# Binding the helical face of Q9ZU90 with a minibinder

The surface covered by the binder was a largely helical face of the target, the protein with UniProt accession Q9ZU90. Aliphatic and aromatic side chains made up much of it, with serines and charged residues among them. The binder was a helical miniprotein of 100 residues. All structures and outcomes described here came from a structural model and remain plausible but untested predictions.

Target sequence: MKTELEEEEEEEWRSVHEVLLIVLPYLHSLFELLSMIRVSRSLRDAIRDETALWTKLVIEPPLSSRLTDDILSEFSSKSAGKLKTLILRQCLMVTNKGLRRVVDANPLITKIIVPGCSGLTPEGIMECVESLSKNNHKLETLHINGVNGFTKQHLSALYTYLSSEGTIDLEVCPKCDEVRMIPSCSRESCNQKQRKCRGCWLCIPRCAECAVCLVGSDTESQEAACGNDDVLCLECWLVLPKCRFCNKPYCTNHSSRRHEIAITDAASRPSFECEACYYRAGTNPYEVDYQI

Starting binder: TDQERINDYMQEANELQDEGNYELAVLMFFLAIFISREHNDKTMVAQIYNRLATLFSQMGNHELAIWWYMFALDVAEELGDQEMIQDVRDELERIKSQHE

In silico complex, binder last:
């Protein structure tokens, strides 16, 4: 018969364990896992026994902006060489050396997903993929959009290291013949056997929010507040919040550039001022509040 | 509704944190985060990041507390919420000055 203390520990552990099982399907960030293991020995031990959690390393914003090679090595070491999936989104401070260190320590990796990691080079990616292939190991997924300088020769060589059904998120653009990401377009008119809108971002004008093509649809393109002549399709423009003064929206990726305006009326919705309007208004000492 | 679930998880997590039951509090905060992310409620996400930071500070893990405050700050800056930005910066400065 268990003691009263052992029964209390079991009940607390079962309660924590039951909630952990609900949380597990939604965990994808290693930092969330590492935070939980530092809460208690009981939680650490429960998470340690879930081997599936340690085969995947996901680092994305906001953490990605702070990730150095040394920090990446520290986080990846928790997998103890069992890593299968490496996902680094917009990790601008990670270099070829940092990526190679993780790959060398984790020979079972089948998925490398590093979109927006502009600190990496084609040569660094090639070295990592070559290192993984030396044990008759086949990479299944390689997402490298945002790494500059890939050539057709690089792309051809990379495919020799992938499984027969493996994928790379770059291909030869049919419009400019450069190795680029070719966004998919959800327009029904583009779901034909041969798509006229197939091309990279430089060759095909697209909505900055949803990536649908804007070819032959000048009346459907709407000006965004994002700058660099970014445009939106009408559907995205209609649903995105607008600047109070110029009536232009930011796309979701640039929403942090909004200057929120305090609510002065309980019935009013929050509004914002875009950067262009904010700085123009800030230089006018007699500014009055107006709506465009 | 999902908003009622978020509110319930947050209320329970705050009570558990006050009682020192950090194990269950963290898990309740994560349940609230996952629903908030599904609904793209960045204001709620920033609030939960801030609560996680205070939880780790109460536990004496100042390194993790600083990381969670920095995440809260990143989201607050994305939102343009000047009050939240200043509140988080004040907390970060307090922790860093105590542990330099």
């Amino acid at each position: 018969m268990k003691t009263e203390l052992e029964e209390e520990e079991e009940e607390e552990w079962r309660s924590v364990h039951e909630v952990l099982l609900i949380v597990l399907p939604y965990l994808h960030s290693l930092f969330e896992l590492l935070s939980m293991i530092r809460v208690s020995r009981s939680l650490r031990d429960a998470i340690r026994d879930e081997t599936a959690l340690w085969t995947k390393l996901v680092i994305e914003p906001p953490l990605s902006s702070r990730l150095t090679d040394d920090i990446l090595s520290e986080f990846s070491s928790k997998s103890a060489g069992k890593l299968k999936t490496l996902i680094l989104r917009q990790c601008l401070m990670v270099t070829n050396k940092g990526l190679r260190r993780v790959v060398d320590a984790n020979p079972l990796i089948t998925k490398i997903i590093v979109p927006g990691c502009s600190g990496l080079t084609p040569e660094g990616i090639m070295e990592c993929v070559e290192s993984l292939s030396k044990n008759n190991h086949k990479l299944e997924t390689l997402h490298i959009n945002g790494v500059n300088g890939f050539t057709k020769q690089h792309l051809s060589a990379l495919y020799t290291y992938l499984s027969s059904e493996g994928t790379i998120d770059l291909e030869v653009c049919p419009k400019c013949d450069e190795v680029r990401m070719i966004p998919s377009c959800s327009r029904e008119s583009c779901n034909q056997k041969q798509r006229k809108c197939r091309g990279c971002w430089l060759c095909i004008p697209r909505c900055a929010e949803c990536a649908v093509c804007l070819v032959g649809s000048d009346t459907e393109s709407q000006e965004a507040a994002c700058g660099n002549d970014d445009v939106l399709c009408l559907e995205c423009w209609l649903v995105l919040p607008k600047c109070r003064f110029c009536n232009k929206p930011y796309c979701t990726n640039h929403s942090s550039r909004r200057h929120e305006i305090a609510i002065t009326d309980a019935a009013s919705r929050p509004s914002f001022e875009c950067e262009a309007c904010y700085y123009r208004a800030g230089t006018n000492p007699y500014e009055v509040d107006y709506q465009i | 509704t999902d908003q009622e679930r978020i509110n319930d998880y947050m209320q329970e997590a705050n009570e558990l944190q006050d009682e020192g039951n950090y194990e269950l509090a963290v898990l309740m905060f994560f349940l609230a985060i996952f629903i908030s992310r599904e609904h793209n409620d960045k204001t709620m996400v920033a609030q939960i990041y801030n609560r996680l930071a205070t939880l780790f500070s109460q536990m004496g893990n100042h390194e993790l507390a600083i990381w969670w405050y920095m995440f809260a700050l990143d989201v607050a800056e994305e939102l343009g919420d000047q009050e939240m930005i200043q509140d988080v910066r004040d907390e970060l400065e307090r922790i860093k000055s105590q542990h330099e």

At the start, binder helix 2 laid Leu27, Leu31 and Phe34 along a nonpolar strip running from target Val16 to Leu27. Helix 3 covered target Val39, and helix 4 gathered Leu64, Trp67, Trp68 and Phe71 around target Phe31. Each trial mutated the best design so far and was judged against it.

## The end of helix 4 and the helix 2 strip

Trial 1 made Glu77Thr + Met84Thr. Binder Glu77, on helix 4, only grazed target Ser256, and Met84, on helix 5, had no lasting target contact. Predicted affinity was essentially unchanged, so the starting design stayed. Thr77 formed a backbone hydrogen bond with target Arg258, apparently to little net benefit, while Thr84 remained out of contact.

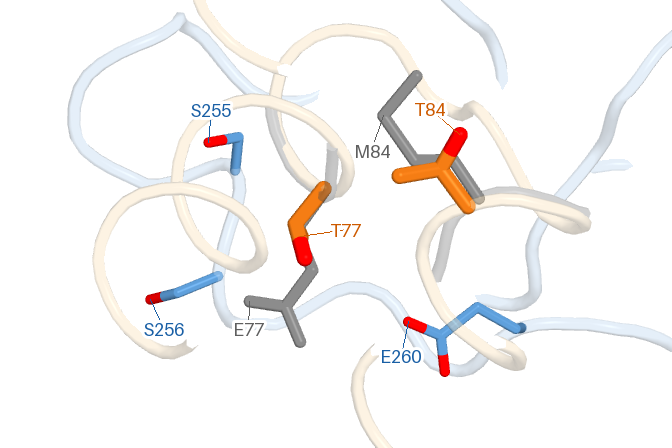
Glu77Thr + Met84Thr near target Ser255, Ser256 and Glu260, with the old binder overlaid on the new pose, old side chains in gray, new ones in orange and target residues in blue. These views use one predicted model apiece and draw its polar contacts as dashes; only those that persist from model to model count as bonds in the text.

Trial 2 tested Phe34Leu + Glu77Thr + Met84Thr, adding a helix 2 mutation to the same pair. Binder Phe34 had rested against target Val23, Tyr26 and Leu27. Predicted affinity fell, and the variant was dropped. Leu34 reached only Tyr26, Thr77 lay against target Arg258, and helix 4 lost contacts with target Leu63 and Arg66. Because the pair alone had been neutral, Phe34Leu was the likely cause: leucine is hydrophobic too, but probably could not span the patch as the ring did.

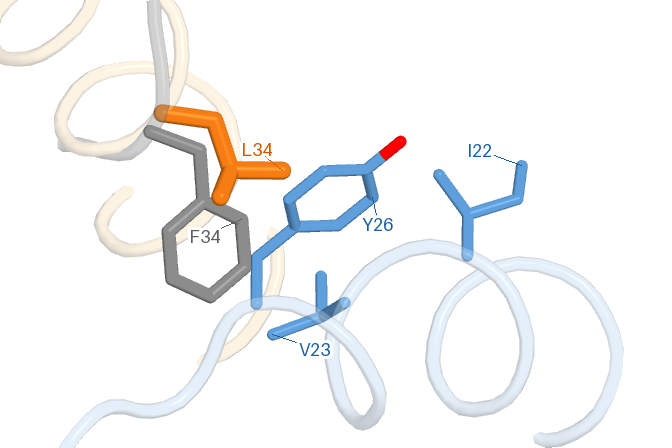
Phe34Leu beside target Ile22, Val23 and Tyr26, with the old binder overlaid on the new pose.

Trial 3 combined Met70Arg + Glu77Asp + Met84Thr. On helix 4, Met70 had leaned on target Arg66 and Glu77 had skimmed Ser256, while Met84 had no partner. Predicted affinity rose slightly, making this the best design so far. Neither Arg70 nor Thr84 held a target contact. Asp77 made a backbone hydrogen bond with target Arg258 but sat near the like-charged Glu260. Binder Gln82 gained target Pro270, whereas Phe34 lost part of its patch. These mixed changes did not clearly explain the small gain.

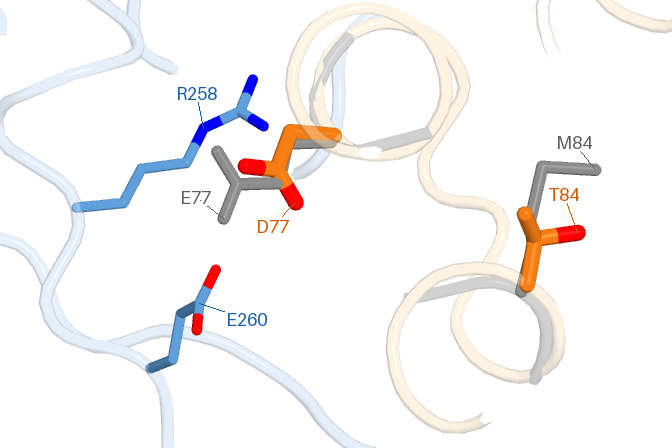
Glu77Asp + Met84Thr with target Arg258 and Glu260, the old binder superimposed on the new pose.

Trial 4 introduced Asp74Tyr + Asp77Thr, both on helix 4. Asp74 by then had no stable partner, and Asp77 had its backbone bond to target Arg258. The result was a fall in predicted affinity, and the trial 3 design stood. Tyr74 met target Pro61 and Pro62, and Thr77 made a backbone bond with Ser255 instead. Binder Arg70 also came close to target Arg66, so repulsion between positive charges may have outweighed the added packing.

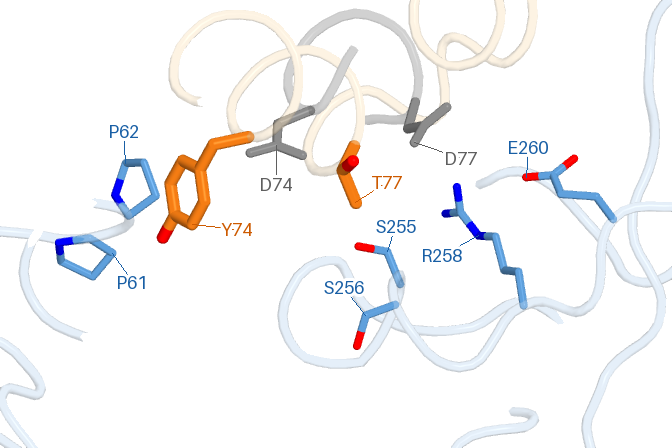
Asp74Tyr + Asp77Thr with target Pro61, Pro62, Ser255 and Arg258.

## Helix 5 and the loop around target Pro270

Trial 5 paired Asp77Thr + Ile85Phe. Asp77 lay by target Arg258 and Glu260, and Ile85, on helix 5, touched target Pro270. Predicted affinity rose, and both mutations were carried forward. The binder shifted its pose, with Thr77 settling against target Pro241 and Arg258 and Phe85 against Pro270. Removing a negative charge near Glu260 may have helped, as may placing an aromatic ring against proline, a common favorable pairing. The trial did not separate these effects.

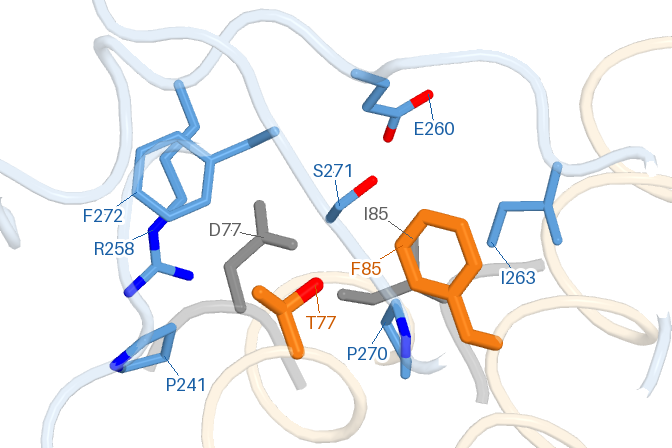
Asp77Thr + Ile85Phe among target Pro241, Arg258, Glu260 and Pro270.

Trial 6 made Phe85Ile + Gln86Phe, moving the ring one position along helix 5. Phe85 had contacted target Pro270, while Gln86 had no regular contact. Predicted affinity fell, and neither mutation was kept. Ile85 only brushed target Glu260, and Phe86 found no partner. Adjacent helix residues point about 100 degrees apart, which probably kept the new ring from replacing the old one.

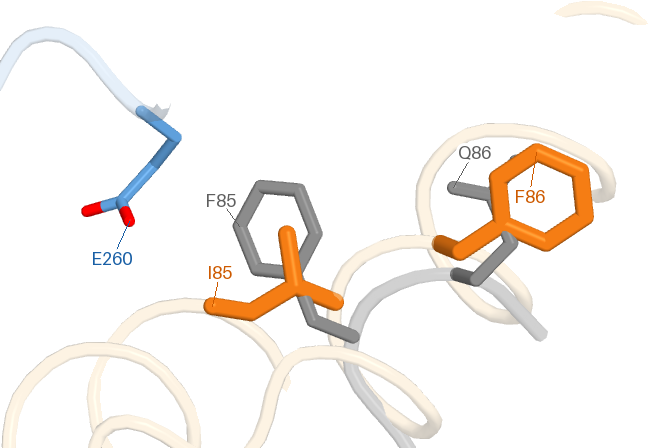
Phe85Ile + Gln86Phe with target Glu260, the old binder overlaid on the new pose.

## The patch around target Phe31 and its flanks

Trial 7 spread Glu23Met + Trp67Tyr + Gln82Met across helices 2, 4 and 5. Glu23 had hydrogen-bonded to target Ser40 and touched Leu43, Trp67 had covered target Phe31 and Pro62, and Gln82 had adjoined target Ser268 and Arg269. With these mutations predicted affinity fell, leaving the trial 5 design in place. Tyr67 kept the same partners. Met23 additionally reached target Val16 and Ser42, and Met82 added Ile263, Ala267 and Pro270. The hydrogen bond to Ser40 was gone, however, and wider nonpolar contact may have been a poor exchange for it.

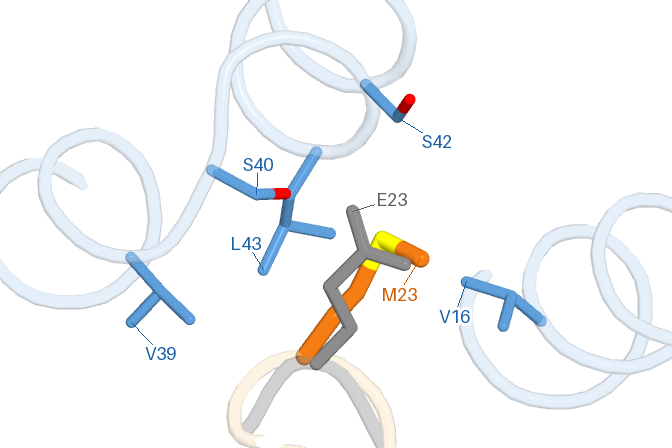
Glu23Met among target Val16, Val39, Ser40, Ser42 and Leu43.

Trial 8 tested Glu38Arg + Phe85Ile. Binder Glu38, on helix 2, had no persistent target contact, and Phe85 sat against target Pro270. Predicted affinity held about level, and the best design so far was retained. The new arginine found no partner, but Ile85 maintained the Pro270 contact. This suggested that a smaller hydrophobic residue could serve when it still reached the proline.

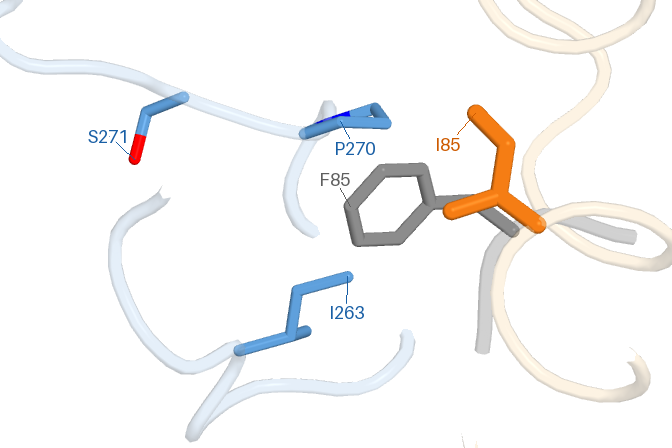
Phe85Ile beside target Ile263, Pro270 and Ser271.

Trial 9 brought Asn61Glu + Trp67Tyr. Asn61, in the binder loop before helix 4, had made glancing contact with target Arg38, and Trp67 lay over target Phe31 and Pro62. Predicted affinity hardly moved, so the pair was not adopted. Glu61 formed a salt bridge with Arg38, and Tyr67 kept the packing while hydrogen-bonding to target Arg66. Meanwhile binder Glu23 lost its bond to target Ser40 and neared the like-charged Glu12, so gains and losses may have cancelled.

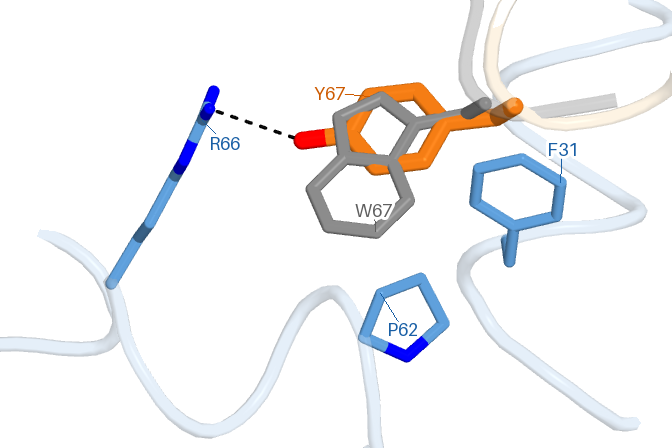
Trp67Tyr with target Phe31, Pro62 and Arg66.

Trial 10 made Glu38Tyr + Phe85Ile, again replacing the unengaged binder Glu38 and the ring on target Pro270. Predicted affinity fell, and the variant was set aside. Neither Tyr38 nor Ile85 held on to the target. Taken with trials 6 and 8, this pointed to the lost Pro270 contact, which isoleucine seemed to make unreliably, although an effect of Tyr38 could not be excluded.

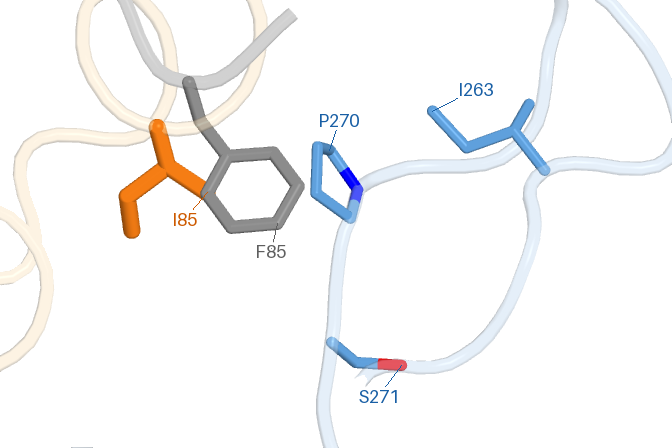
Phe85Ile with target Ile263, Pro270 and Ser271.

Trial 11 placed Leu64Phe + Trp67Tyr about one turn apart on helix 4. Leu64 had touched target Phe31, Ser35 and Arg38, and Trp67 had touched Phe31 and Pro62. Predicted affinity rose, and this became the best design so far. Both new residues kept those partners, and Phe64 also reached target Leu34. Binder Leu27 gained target Val16 and Met36. A larger side chain at 64 beside a smaller ring at 67 plausibly fitted this nonpolar patch more closely. Trp67Tyr had accompanied no gain in trials 7 and 9, hinting at Phe64 or the combination, but neither mutation was tested alone.

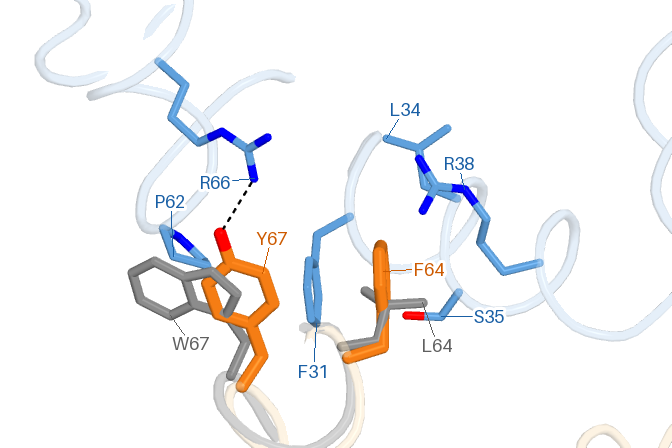
Leu64Phe + Trp67Tyr among target Phe31, Leu34, Ser35, Arg38 and Pro62.

Trial 12 restored two starting residues with Tyr67Trp + Phe85Ile. Tyr67 had met target Phe31 and Pro62, and Phe85 had met target Glu260 and Pro270. A fall in predicted affinity followed, so Tyr67 and Phe85 stayed. In a shifted pose, Trp67 kept the same partners, but Ile85 had none and binder Gln82 lost target Ser268 and Arg269. A looser hold of helix 5 on the target loop was a likely explanation.

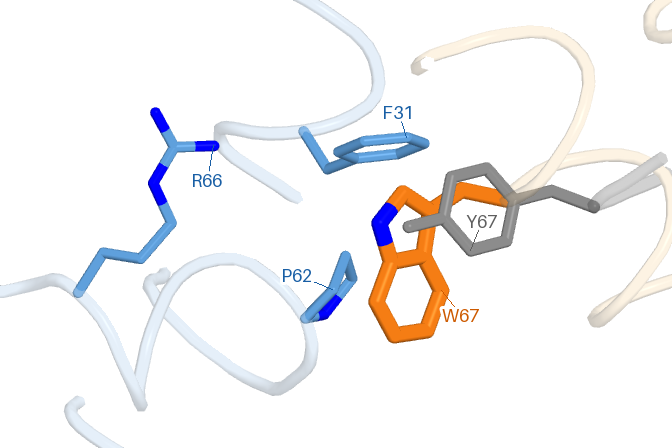
Tyr67Trp with target Phe31, Pro62 and Arg66, the old binder superimposed on the new pose.

## Helix 3 and the rim of the interface

Trial 13 combined Phe56Ser + Glu63Trp. Phe56, on helix 3, had covered target Ser35 and Val39, while Glu63, on helix 4, scarcely reached target Arg38. Predicted affinity stayed about the same, and the trial 11 design remained. Ser56 kept only a faint contact with Ser35, whereas Trp63 nestled against target Phe31, Pro62, Leu63 and Tyr290. Surface buried at one site may have compensated for surface uncovered at the other.

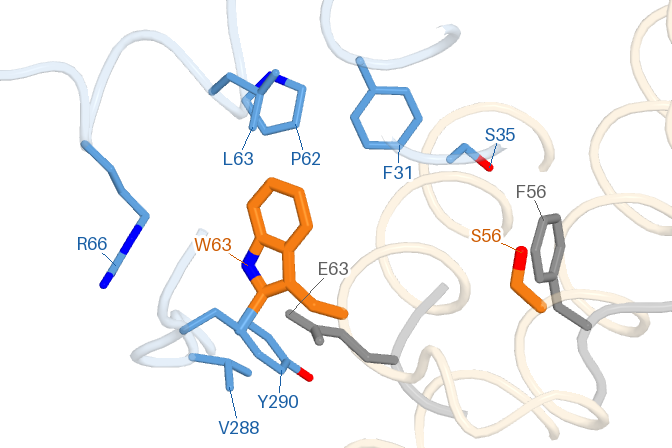
Phe56Ser + Glu63Trp with target Phe31, Ser35, Pro62, Leu63 and Tyr290.

Trial 14 made Tyr22Phe + Glu78Asp. Tyr22, on helix 2, had marginal contact with target Val39, as Glu78, on helix 4, did with target Pro241. There was no appreciable change in predicted affinity, and the mutations were left out. Phe22 remained at the fringe of Val39, and Asp78 formed a salt bridge with target Arg258. Charge pairs at a rim compete with water, which may explain why this one brought no evident gain.

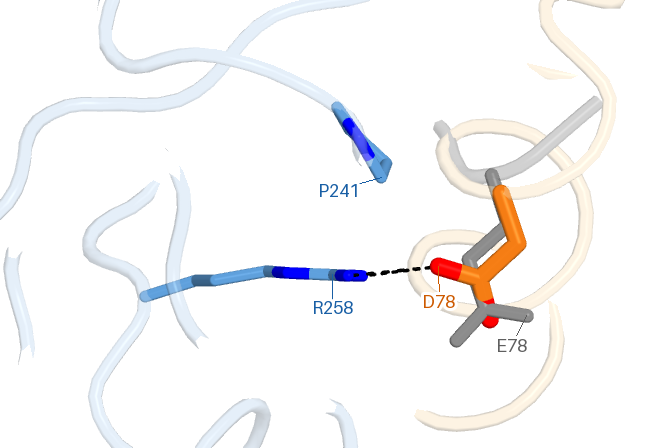
Glu78Asp near target Pro241 and Arg258.

## The interface as a whole

The best design overall came from trial 11 and carried Leu64Phe + Trp67Tyr + Met70Arg + Glu77Thr + Met84Thr + Ile85Phe. Its predicted affinity had risen far above that of the starting binder, and its interface was modelled with confidence.

Final binder: TDQERINDYMQEANELQDEGNYELAVLMFFLAIFISREHNDKTMVAQIYNRLATLFSQMGNHEFAIYWYRFALDVATELGDQETFQDVRDELERIKSQHE

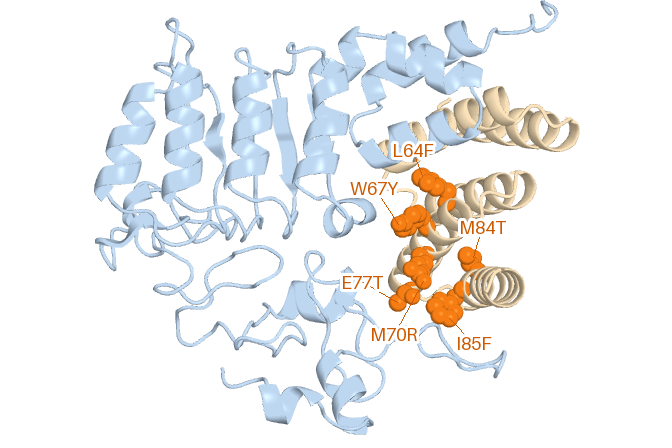
The whole final complex, with the target in pale blue, the binder in pale orange and side chains that differ from the start as orange spheres.

The predictions favored broad hydrophobic coverage of the target's helices. Binder Leu27, Phe30, Leu31 and Phe34 lined the helix 2 side, where position 34 appeared to need more reach than leucine offered. Binder Phe56 and Met59 covered target Val39, and an aromatic cluster of Phe64, Tyr67, Trp68 and Phe71 surrounded target Phe31. Polar links accompanied this packing, from binder Glu23, Arg37 and Trp68 to target Ser40, Glu32 and Ser35, respectively.

At the target's loops, the predictions favored an uncharged Thr77 by target Pro241 together with Phe85, which held target Pro270 more dependably than isoleucine. Nearby, the polar binder Gln82 hydrogen-bonded to the target backbone.

The variants to avoid, by these predictions, were those that shrank binder Phe34 or let position 85 slip off the proline. Tyrosine at 74 and methionines at 23 and 82 were also suspect, though tested only alongside other mutations. Variants with extra salt bridges at the rim brought no net gain in predicted affinity, while the favored ones combined close packing around target Phe31 with a steady hold on target Pro270.